The target is the LPS-assembly lipoprotein LptE from Pseudomonadota: MRWTILAVAVMLASACGFHVRGDASLSARMQAPYLATPDRYTPFHAELQRSLQAAGAEPAASPETATAVVRVWADETGRNILSISARNTPQEYEVYYRVEYSVTAGGEEILPRQQLALTREYAYDETAVLAKEHEERDIVQALARDLAALVTRRLAAL

The starting binder is a nanobody (VHH): QVQLQESGGGLVQPGGSLRLSCAASGRIFSDNDMSWFRQAPGKEREFVAVATSGGDATFYADSVQGRFTVSRDDAKNTVYLQMNSLKPEDTAVYYCAIIEFLPSGGIKAYWGQGTQVTVSS

Modelled complex:
């Protein structure tokens, strides 16, 4: 009885030979997305391409071979001053990353233009300027990675 | 004058639940995303969840996915965060935020004062 159950389980797995859940992570429309952007050298573009590949997509080289077009309308980072020291110099910053995107498939808009942003505070230390510039760059990379993950999840729901 | 007021924080045991609320006043924000952030002691403020305007879309940080649910009631100008299966790592001050996208580029963020959530046995 135990051996027959094991044999049946093996045969069922072999008979199913296919992806029980592997195909459900991205729809057919999102299997080969083309990322239309005015700037392919942004952290967000790099992270979105990587995130889509990790989700099983093969981003298309052109819109003509794509199953969908993800159009990026805005891809920007910056900072706002949050506080000023007693010496009247910036003391805390809010670093932000902002993206705007839409999706078309088959010539039809399947996701209207979305706006998304993330922020992170950091304290500025004027006695360690180079270290703080590297820290800000690392924050920007982390924000881009998080935005790409959020966008990928939204795309997976299409 | 825009004001955001959080409520619903407190002390809870691991595995417990809390529901946070944030009421916005001074302007109607039905066309803006409403978000939750948190800041643990000695750490940077981090994204938790967002309820987007107009589309019923919600997004979550990896650390809270499946445990937290964000929702909004535009008639009350209010966003909610249902926090289930709470862990000690969720201990933080939770902030409500509304992020306004400026036509010129960039953002303007509105922040509440925060509400403390403590998960401790």
């Amino acid at each position: 009885m135990r051996w027959t159950i094991l044999a049946v389980a093996v045969m069922l797995a072999s008979a199913c030979g296919f992806h029980v859940r592997g195909d459900a992570s991205l729809s057919a429309r999102m299997q080969a997305p083309y990322l239309a952007t005015p700037d392919r050298y942004t952290p967000f573009h790099a992270e979105l391409q990587r995130s889509l590949q990790a989700a099983g997509a093969e981003p298309a080289a052109s819109p003509e071979t794509a199953t969908a077009v993800v159009r990026v309308w805005a891809d920007e980072t910056g900072r706002n001053i949050l506080s000023i020291s007693a010496r009247n110099t910036p003391q805390e910053y809010e670093v932000y990353y902002r993206v705007e995107y839409s999706v078309t498939a088959g010539g039809e808009e399947i996701l209207p233009r979305q706006q998304l942003a993330l922020t992170r505070e950091y304290a500025y230390d004027e006695t360690a300027v180079l270290a703080k510039e590297h820290e800000e760059r690392d924050i920007v990379q982390a924000l881009a990675r998080d935005l790409a993950a959020l966008v990928t999840r939204r795309l997976a729901a299409l | 004058q825009v004001q955001l007021q959080e409520s619903g924080g407190g002390l809870v045991q691991p595995g417990g639940s809390l529901r946070l609320s944030c009421a916005a006043s001074g302007r109607i924000f039905s066309d803006n995303d409403m978000s939750w952030f948190r800041q643990a002691p000695g750490k940077e403020r981090e994204f938790v969840a967002v309820a987007t305007s107009g589309g019923d879309a919600t997004f979550y940080a990896d650390s809270v996915q499946g445990r937290f649910t964000v929702s909004r009631d535009d008639a009350k100008n209010t966003v909610y965060l249902q926090m289930n299966s709470l862990k000690p790592e969720d201990t933080a001050v939770y902030y409500c935020a509304i992020i306004e996208f400026l036509p010129s580029g960039g953002i303007k963020a509105y922040w509440g004062q925060g509400t403390q959530v403590t998960v401790s046995s």

The site covers a face of the target's strands, including Glu94, Tyr96, Arg98 and Gln114 to Glu121, and a helix bearing Leu150, Arg153 and Arg154. The binder's CDR3 loop lies against the strands, while CDR2 and framework residues reach the helix. Numbering runs sequentially along each chain, not by an antibody scheme, and mutations are always in the binder. All structures and outcomes here are computed predictions about the interface, not measurements.

## Round 1

Q: What does p.Ile107Asn, in CDR3, do to the starting design?

A: Predicted affinity is far lower. Ile107 rests against target Tyr96 and Arg98, and its backbone hydrogen-bonds to target Asn80. With asparagine, no reliable binding pose emerges, perhaps because a small polar amide covers the tyrosine ring poorly.

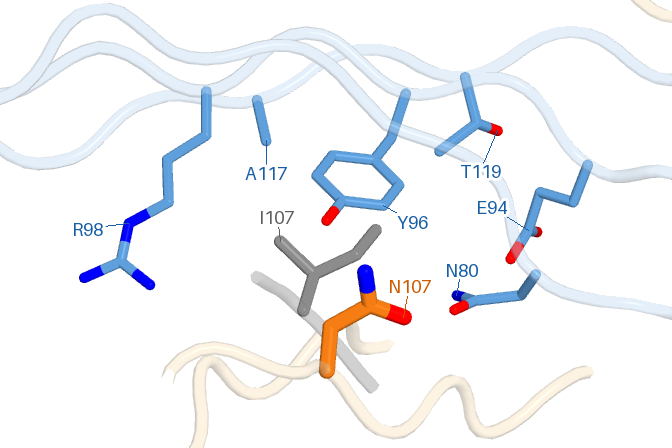
p.Ile107Asn overlaid on the earlier pose near Tyr96 and Arg98, with the old side chain gray, the new orange and target residues blue. Here and below, any dashes link polar atoms that lie close in one sampled model; some don't hold up in repeat predictions, and the text doesn't count them.

## Round 2

Q: How do p.Asp33Glu in CDR1 and p.Ile99Leu in CDR3 fare together?

A: The pair ranks far worse. Asp33 only grazes target Gln115 and Leu116, while Ile99 packs against target Ala117. Both mutations are conservative, yet the variant cannot be placed confidently, and the contacts do not explain why.

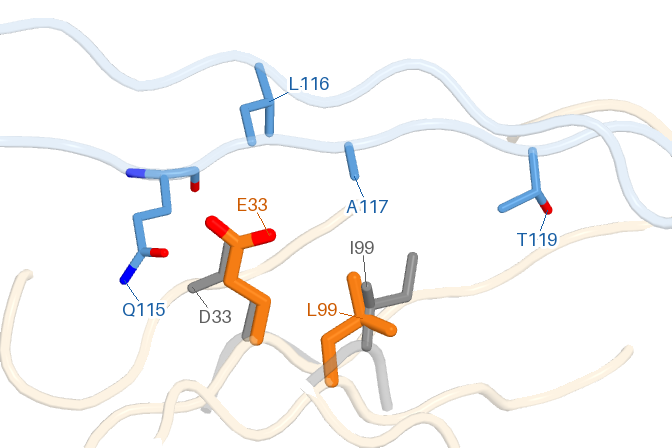
p.Asp33Glu and p.Ile99Leu overlaid on the earlier pose near target Gln115 and Ala117.

## Round 3

Q: What follows from p.Phe101Ser, in CDR3?

A: The modelled interface deteriorates sharply. The Phe101 ring spans target Arg98, Gln115, Leu116 and Ala117. Serine probably leaves much of that patch uncovered, and the pose becomes uncertain.

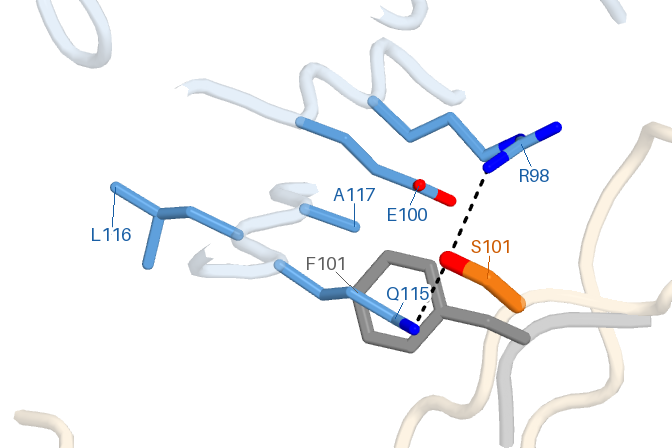
p.Phe101Ser beside target Arg98 and Gln115 to Ala117.

## Round 4

Q: What about p.Phe101Gln?

A: Predicted affinity is again much lower, with no dependable pose. Glutamine is longer than serine but flexible and polar, so length alone apparently cannot replace the ring's broad packing surface.

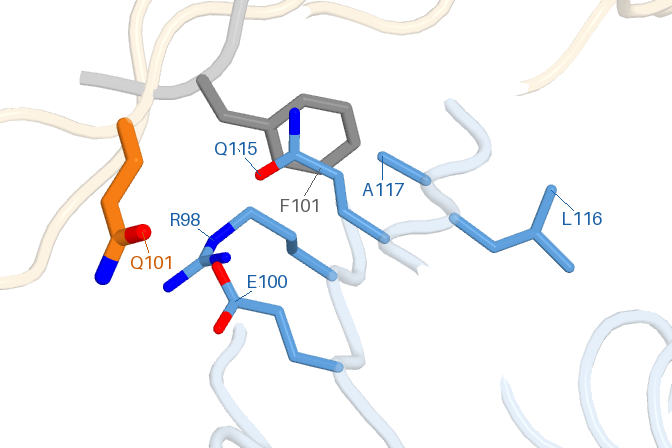
p.Phe101Gln beside target Arg98 and Gln115 to Ala117.

## Round 5

Q: What happens with p.Leu102Trp and p.Ile107Leu, both in CDR3?

A: This variant ranks much worse and has no settled pose. Leu102 hydrogen-bonds to target Arg98 through its backbone, and Ile107 packs on that arginine. Either tryptophan's bulk or leucine's shifted branch could disturb this arrangement.

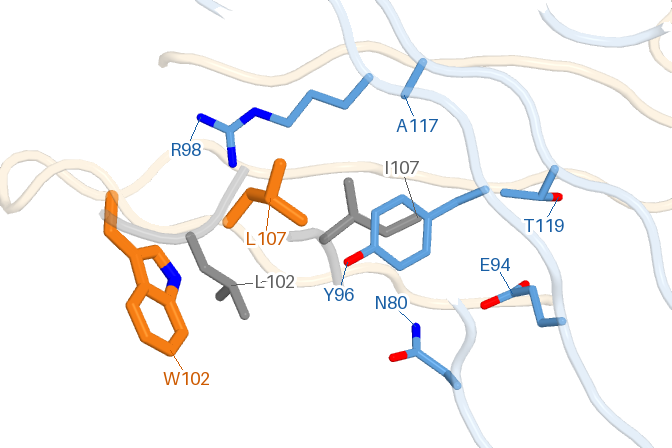
p.Leu102Trp and p.Ile107Leu overlaid on the earlier pose near target Tyr96 and Arg98.

## Round 6

Q: What comes of p.Ile99Leu with p.Ala109Thr, also in CDR3?

A: The modelled interface improves greatly, and this becomes the current lead. Leu99 keeps the packing against target Ala117 and adds Thr119. Where Ala109 hardly reaches target Glu94, threonine packs against it and forms a hydrogen bond, a natural role for a hydroxyl beside a carboxylate.

Elsewhere, binder Asp31 gains a hydrogen bond to target Gln115, and binder Asp33 one to the target's Ala117 backbone. Binder Phe59 now meets target Leu116, while binder Glu44 stops packing on target Arg120. This round alone cannot divide the credit between the mutations.

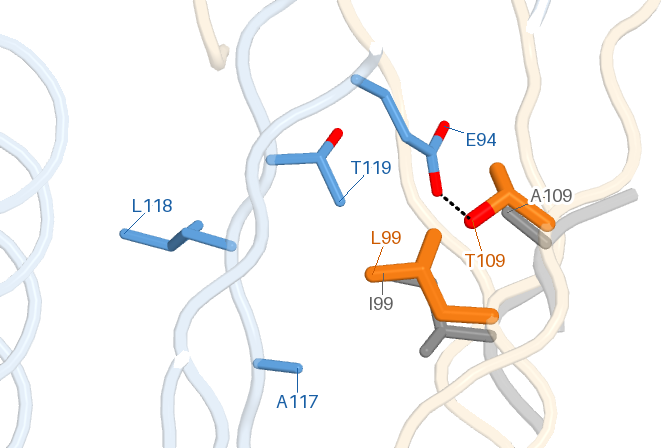
p.Ile99Leu and p.Ala109Thr with target Glu94, Ala117 and Thr119.

## Round 7

Q: How does the current lead respond to p.Leu99Thr and p.Ile107Gln?

A: Predicted affinity is far lower, and the placement is unreliable. Both mutations put polar groups where hydrocarbon chains meet the target, at Ala117 and Thr119 for Leu99 and at Tyr96 and Arg98 for Ile107. Either could be responsible.

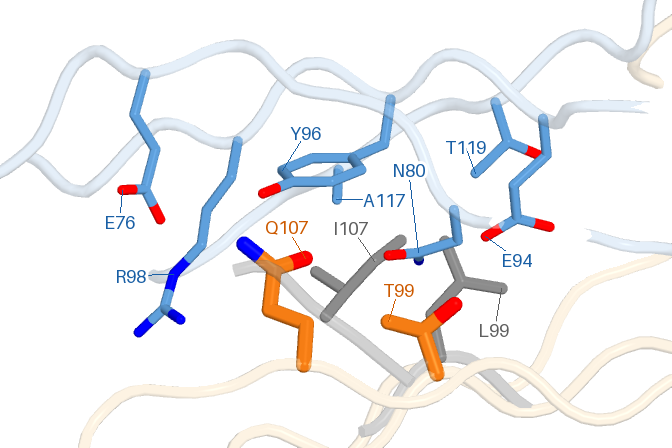
p.Leu99Thr and p.Ile107Gln overlaid on the earlier pose near target Tyr96 and Ala117.

## Round 8

Q: What is the effect of p.Thr52Lys, in CDR2?

A: It ranks far worse. Thr52 lightly brushes target Gln114 to Leu116, but the variant adopts another pose, with lysine skimming target Thr89 and Tyr124. A long, charged chain may not fit the original position.

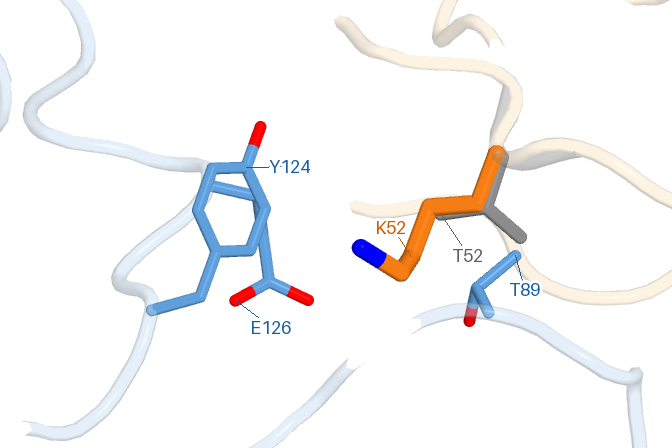
p.Thr52Lys near target Thr89 and Tyr124, with the old binder overlaid on the new pose.

## Round 9

Q: Where does p.Leu102Val lead?

A: The modelled interface deteriorates markedly. The backbone bond to target Arg98 survives, but binder Asp31 and Asp33 lose their hydrogen bonds, and binder Phe59 leaves target Leu116. New packing on target Val99, Leu118 and Arg153 does not compensate. Valine branches close to the backbone and may reshape the loop, shifting distant contacts.

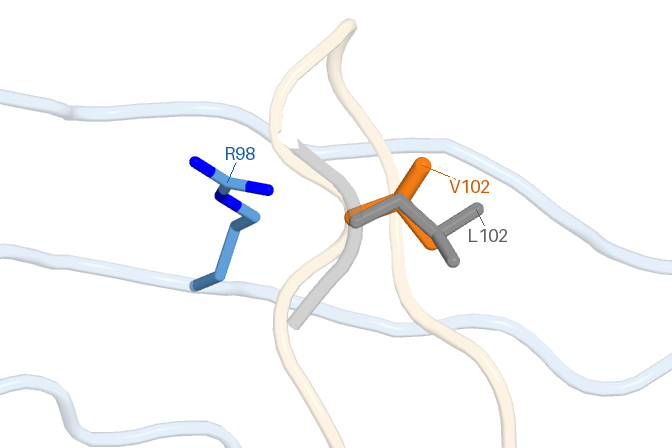
p.Leu102Val beside target Arg98.

## Round 10

Q: How does the combination of p.Leu99Ile and p.Gly106Pro, in CDR3, perform?

A: It ranks much worse, with no trustworthy pose. The Gly106 backbone hydrogen-bonds to target Glu76 and Arg98, and proline lacks an amide hydrogen and stiffens the chain. That is a plausible cause, but the return to isoleucine beside target Ala117 may contribute.

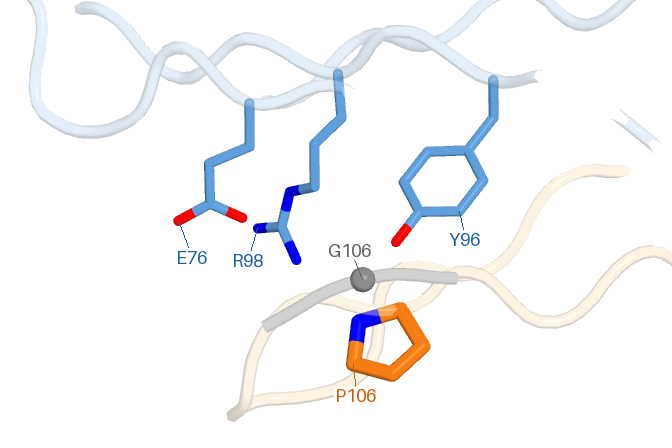
p.Gly106Pro with target Glu76, Tyr96 and Arg98.

## Round 11

Q: What results from p.Phe59Tyr in CDR2 plus p.Gly105Ser in CDR3?

A: Predicted affinity is much lower, and the pose is left in doubt. Phe59 nestles against target Leu116, Leu150 and Arg154, a largely nonpolar setting that may not suit a hydroxyl. Gly105 scarcely contacts target Glu76 and Arg98, but could supply flexibility that the loop needs.

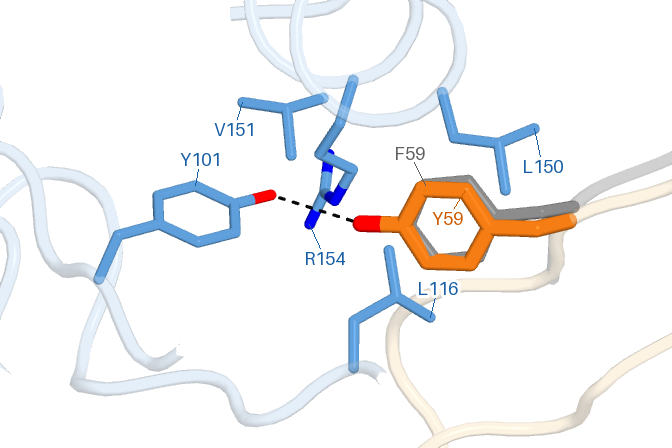
p.Phe59Tyr among target Leu116, Leu150 and Arg154.

## Round 12

Q: And p.Phe101Leu with p.Leu102Ser?

A: The modelled interface deteriorates severely, leaving no credible pose. Leucine offers less surface than Phe101 to target Arg98 and Gln115 to Ala117. Serine might loosen the loop where Leu102 bonds to that arginine. Their effects cannot be separated.

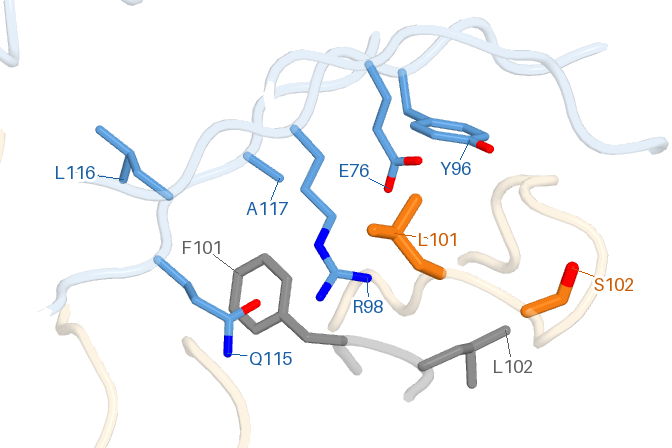
p.Phe101Leu and p.Leu102Ser overlaid on the earlier pose near target Arg98 and Gln115.

## Round 13

Q: What does p.Asp33Glu do on its own?

A: Predicted affinity is higher, and this becomes the current lead. Glutamate keeps the hydrogen bond to the target's Ala117 backbone and also packs against that residue, probably thanks to its extra methylene. This design differs from the round 2 variant only by Thr109, which suggests that the threonine helps hold the pose.

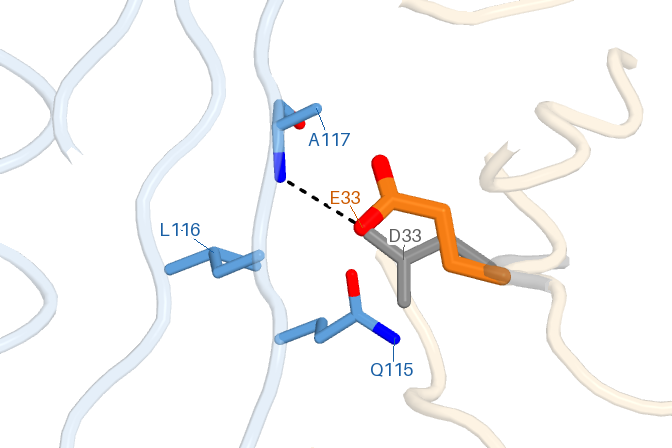
p.Asp33Glu beside target Gln115, Leu116 and Ala117.

## Round 14

Q: How does p.Phe101Tyr compare?

A: It ranks about the same, so the current lead keeps Phe101. Tyrosine still packs against target Arg98, Gln115 and Leu116, trading the Ala117 contact for a hydrogen bond to the Gln115 backbone. The aromatic ring seems to be what counts.

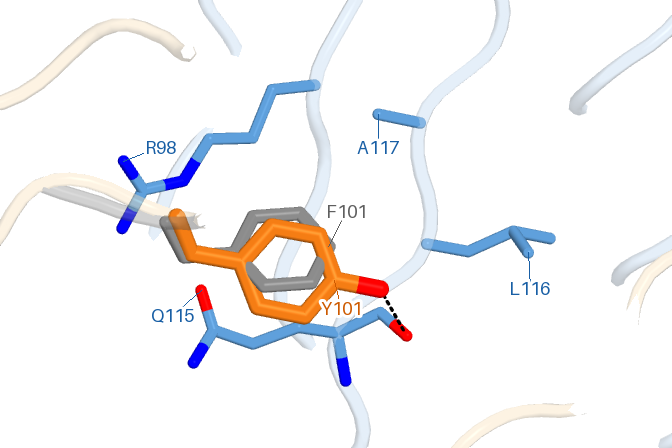
p.Phe101Tyr beside target Arg98 and Gln115 to Ala117.

## Round 15

Q: What happens with p.Leu99Val?

A: The design ranks worse. Leu99 packs against target Ala117, whereas valine, one carbon shorter, only just reaches it. An alanine offers little surface, so the binder probably has to supply the reach.

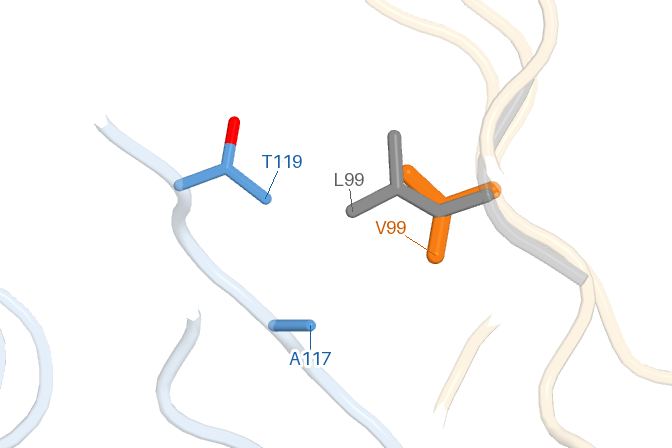
p.Leu99Val near target Ala117 and Thr119.

## Round 16

Q: What is the outcome of p.Phe101Pro?

A: Predicted affinity is far lower. Proline still meets target Arg98 and Gln115 but loses Leu116 and Ala117. Binder Leu102 and Gly106 lose their backbone bonds to target Arg98, suggesting a distorted loop, and binder Asp31 releases target Gln115. New contacts from other binder residues to target Glu94, Leu116 and Leu118 do not make up for this.

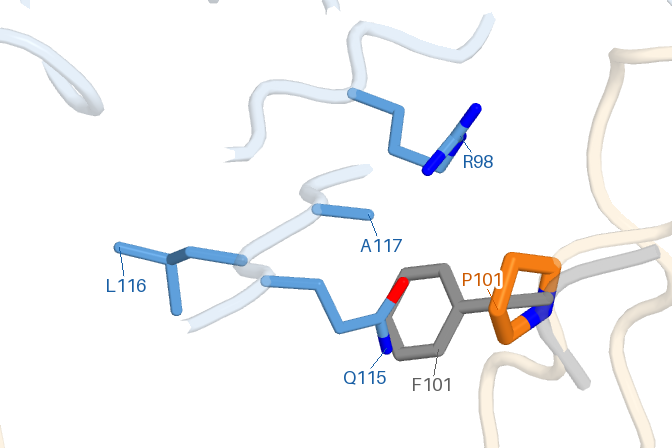
p.Phe101Pro beside target Arg98 and Gln115 to Ala117.

## Round 17

Q: How do p.Phe101Leu and p.Ile107Leu fare together?

A: They rank far worse, and no convincing pose appears. Both positions stay hydrophobic, but one loses its ring over target Gln115 to Ala117 and the other changes shape against target Tyr96. Hydrophobicity alone seems insufficient, though neither mutation is tested singly.

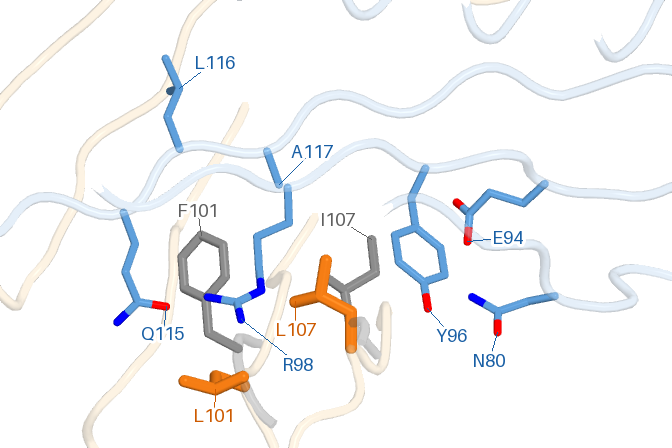
p.Phe101Leu and p.Ile107Leu near target Tyr96, Arg98 and Gln115.

## The resulting design

The best design comes from round 13 and carries p.Asp33Glu, p.Ile99Leu and p.Ala109Thr. It ranks far better than the start, and its interface is predicted with confidence.

Its sequence is: QVQLQESGGGLVQPGGSLRLSCAASGRIFSDNEMSWFRQAPGKEREFVAVATSGGDATFYADSVQGRFTVSRDDAKNTVYLQMNSLKPEDTAVYYCAILEFLPSGGIKTYWGQGTQVTVSS

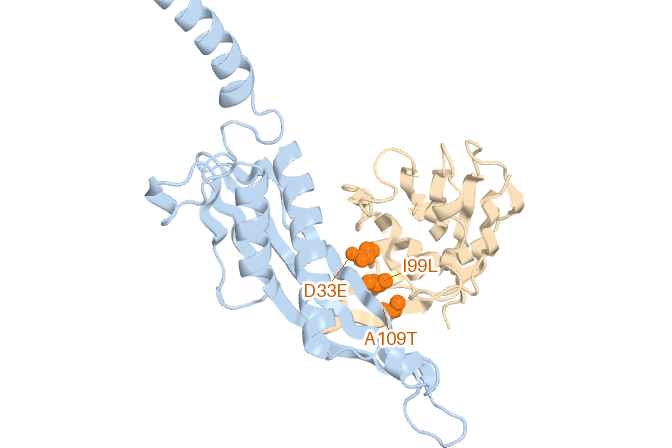
The final complex, with the target pale blue, the binder pale orange and side chains that differ from the start as orange spheres.

## What the target wants

Along the strands, the predictions favor an aromatic ring, phenylalanine or tyrosine, at binder position 101, covering target Arg98, Gln115 and Leu116. They also favor binder Leu99 and Glu33 reaching target Ala117, Ile107 against target Tyr96, and the Thr109 hydroxyl at target Glu94. Binder Leu102 and Gly106 are best kept, as their backbones bond to target Arg98.

On the helix side, the model retains binder Phe47 and Phe59 against target Leu150, and a salt bridge from binder Asp62 to target Arg153. Binder Arg45 forms another with target Glu121. Of these positions, only 59 is varied, and never alone.

In the binder, the predictions argue against nonaromatic residues at 101, polar ones at 107, valine at 99 or 102, lysine at 52 and, less certainly, proline at 106. Even conservative mutations need judging in context, since Glu33 and Leu99 rank well together only with Thr109 present.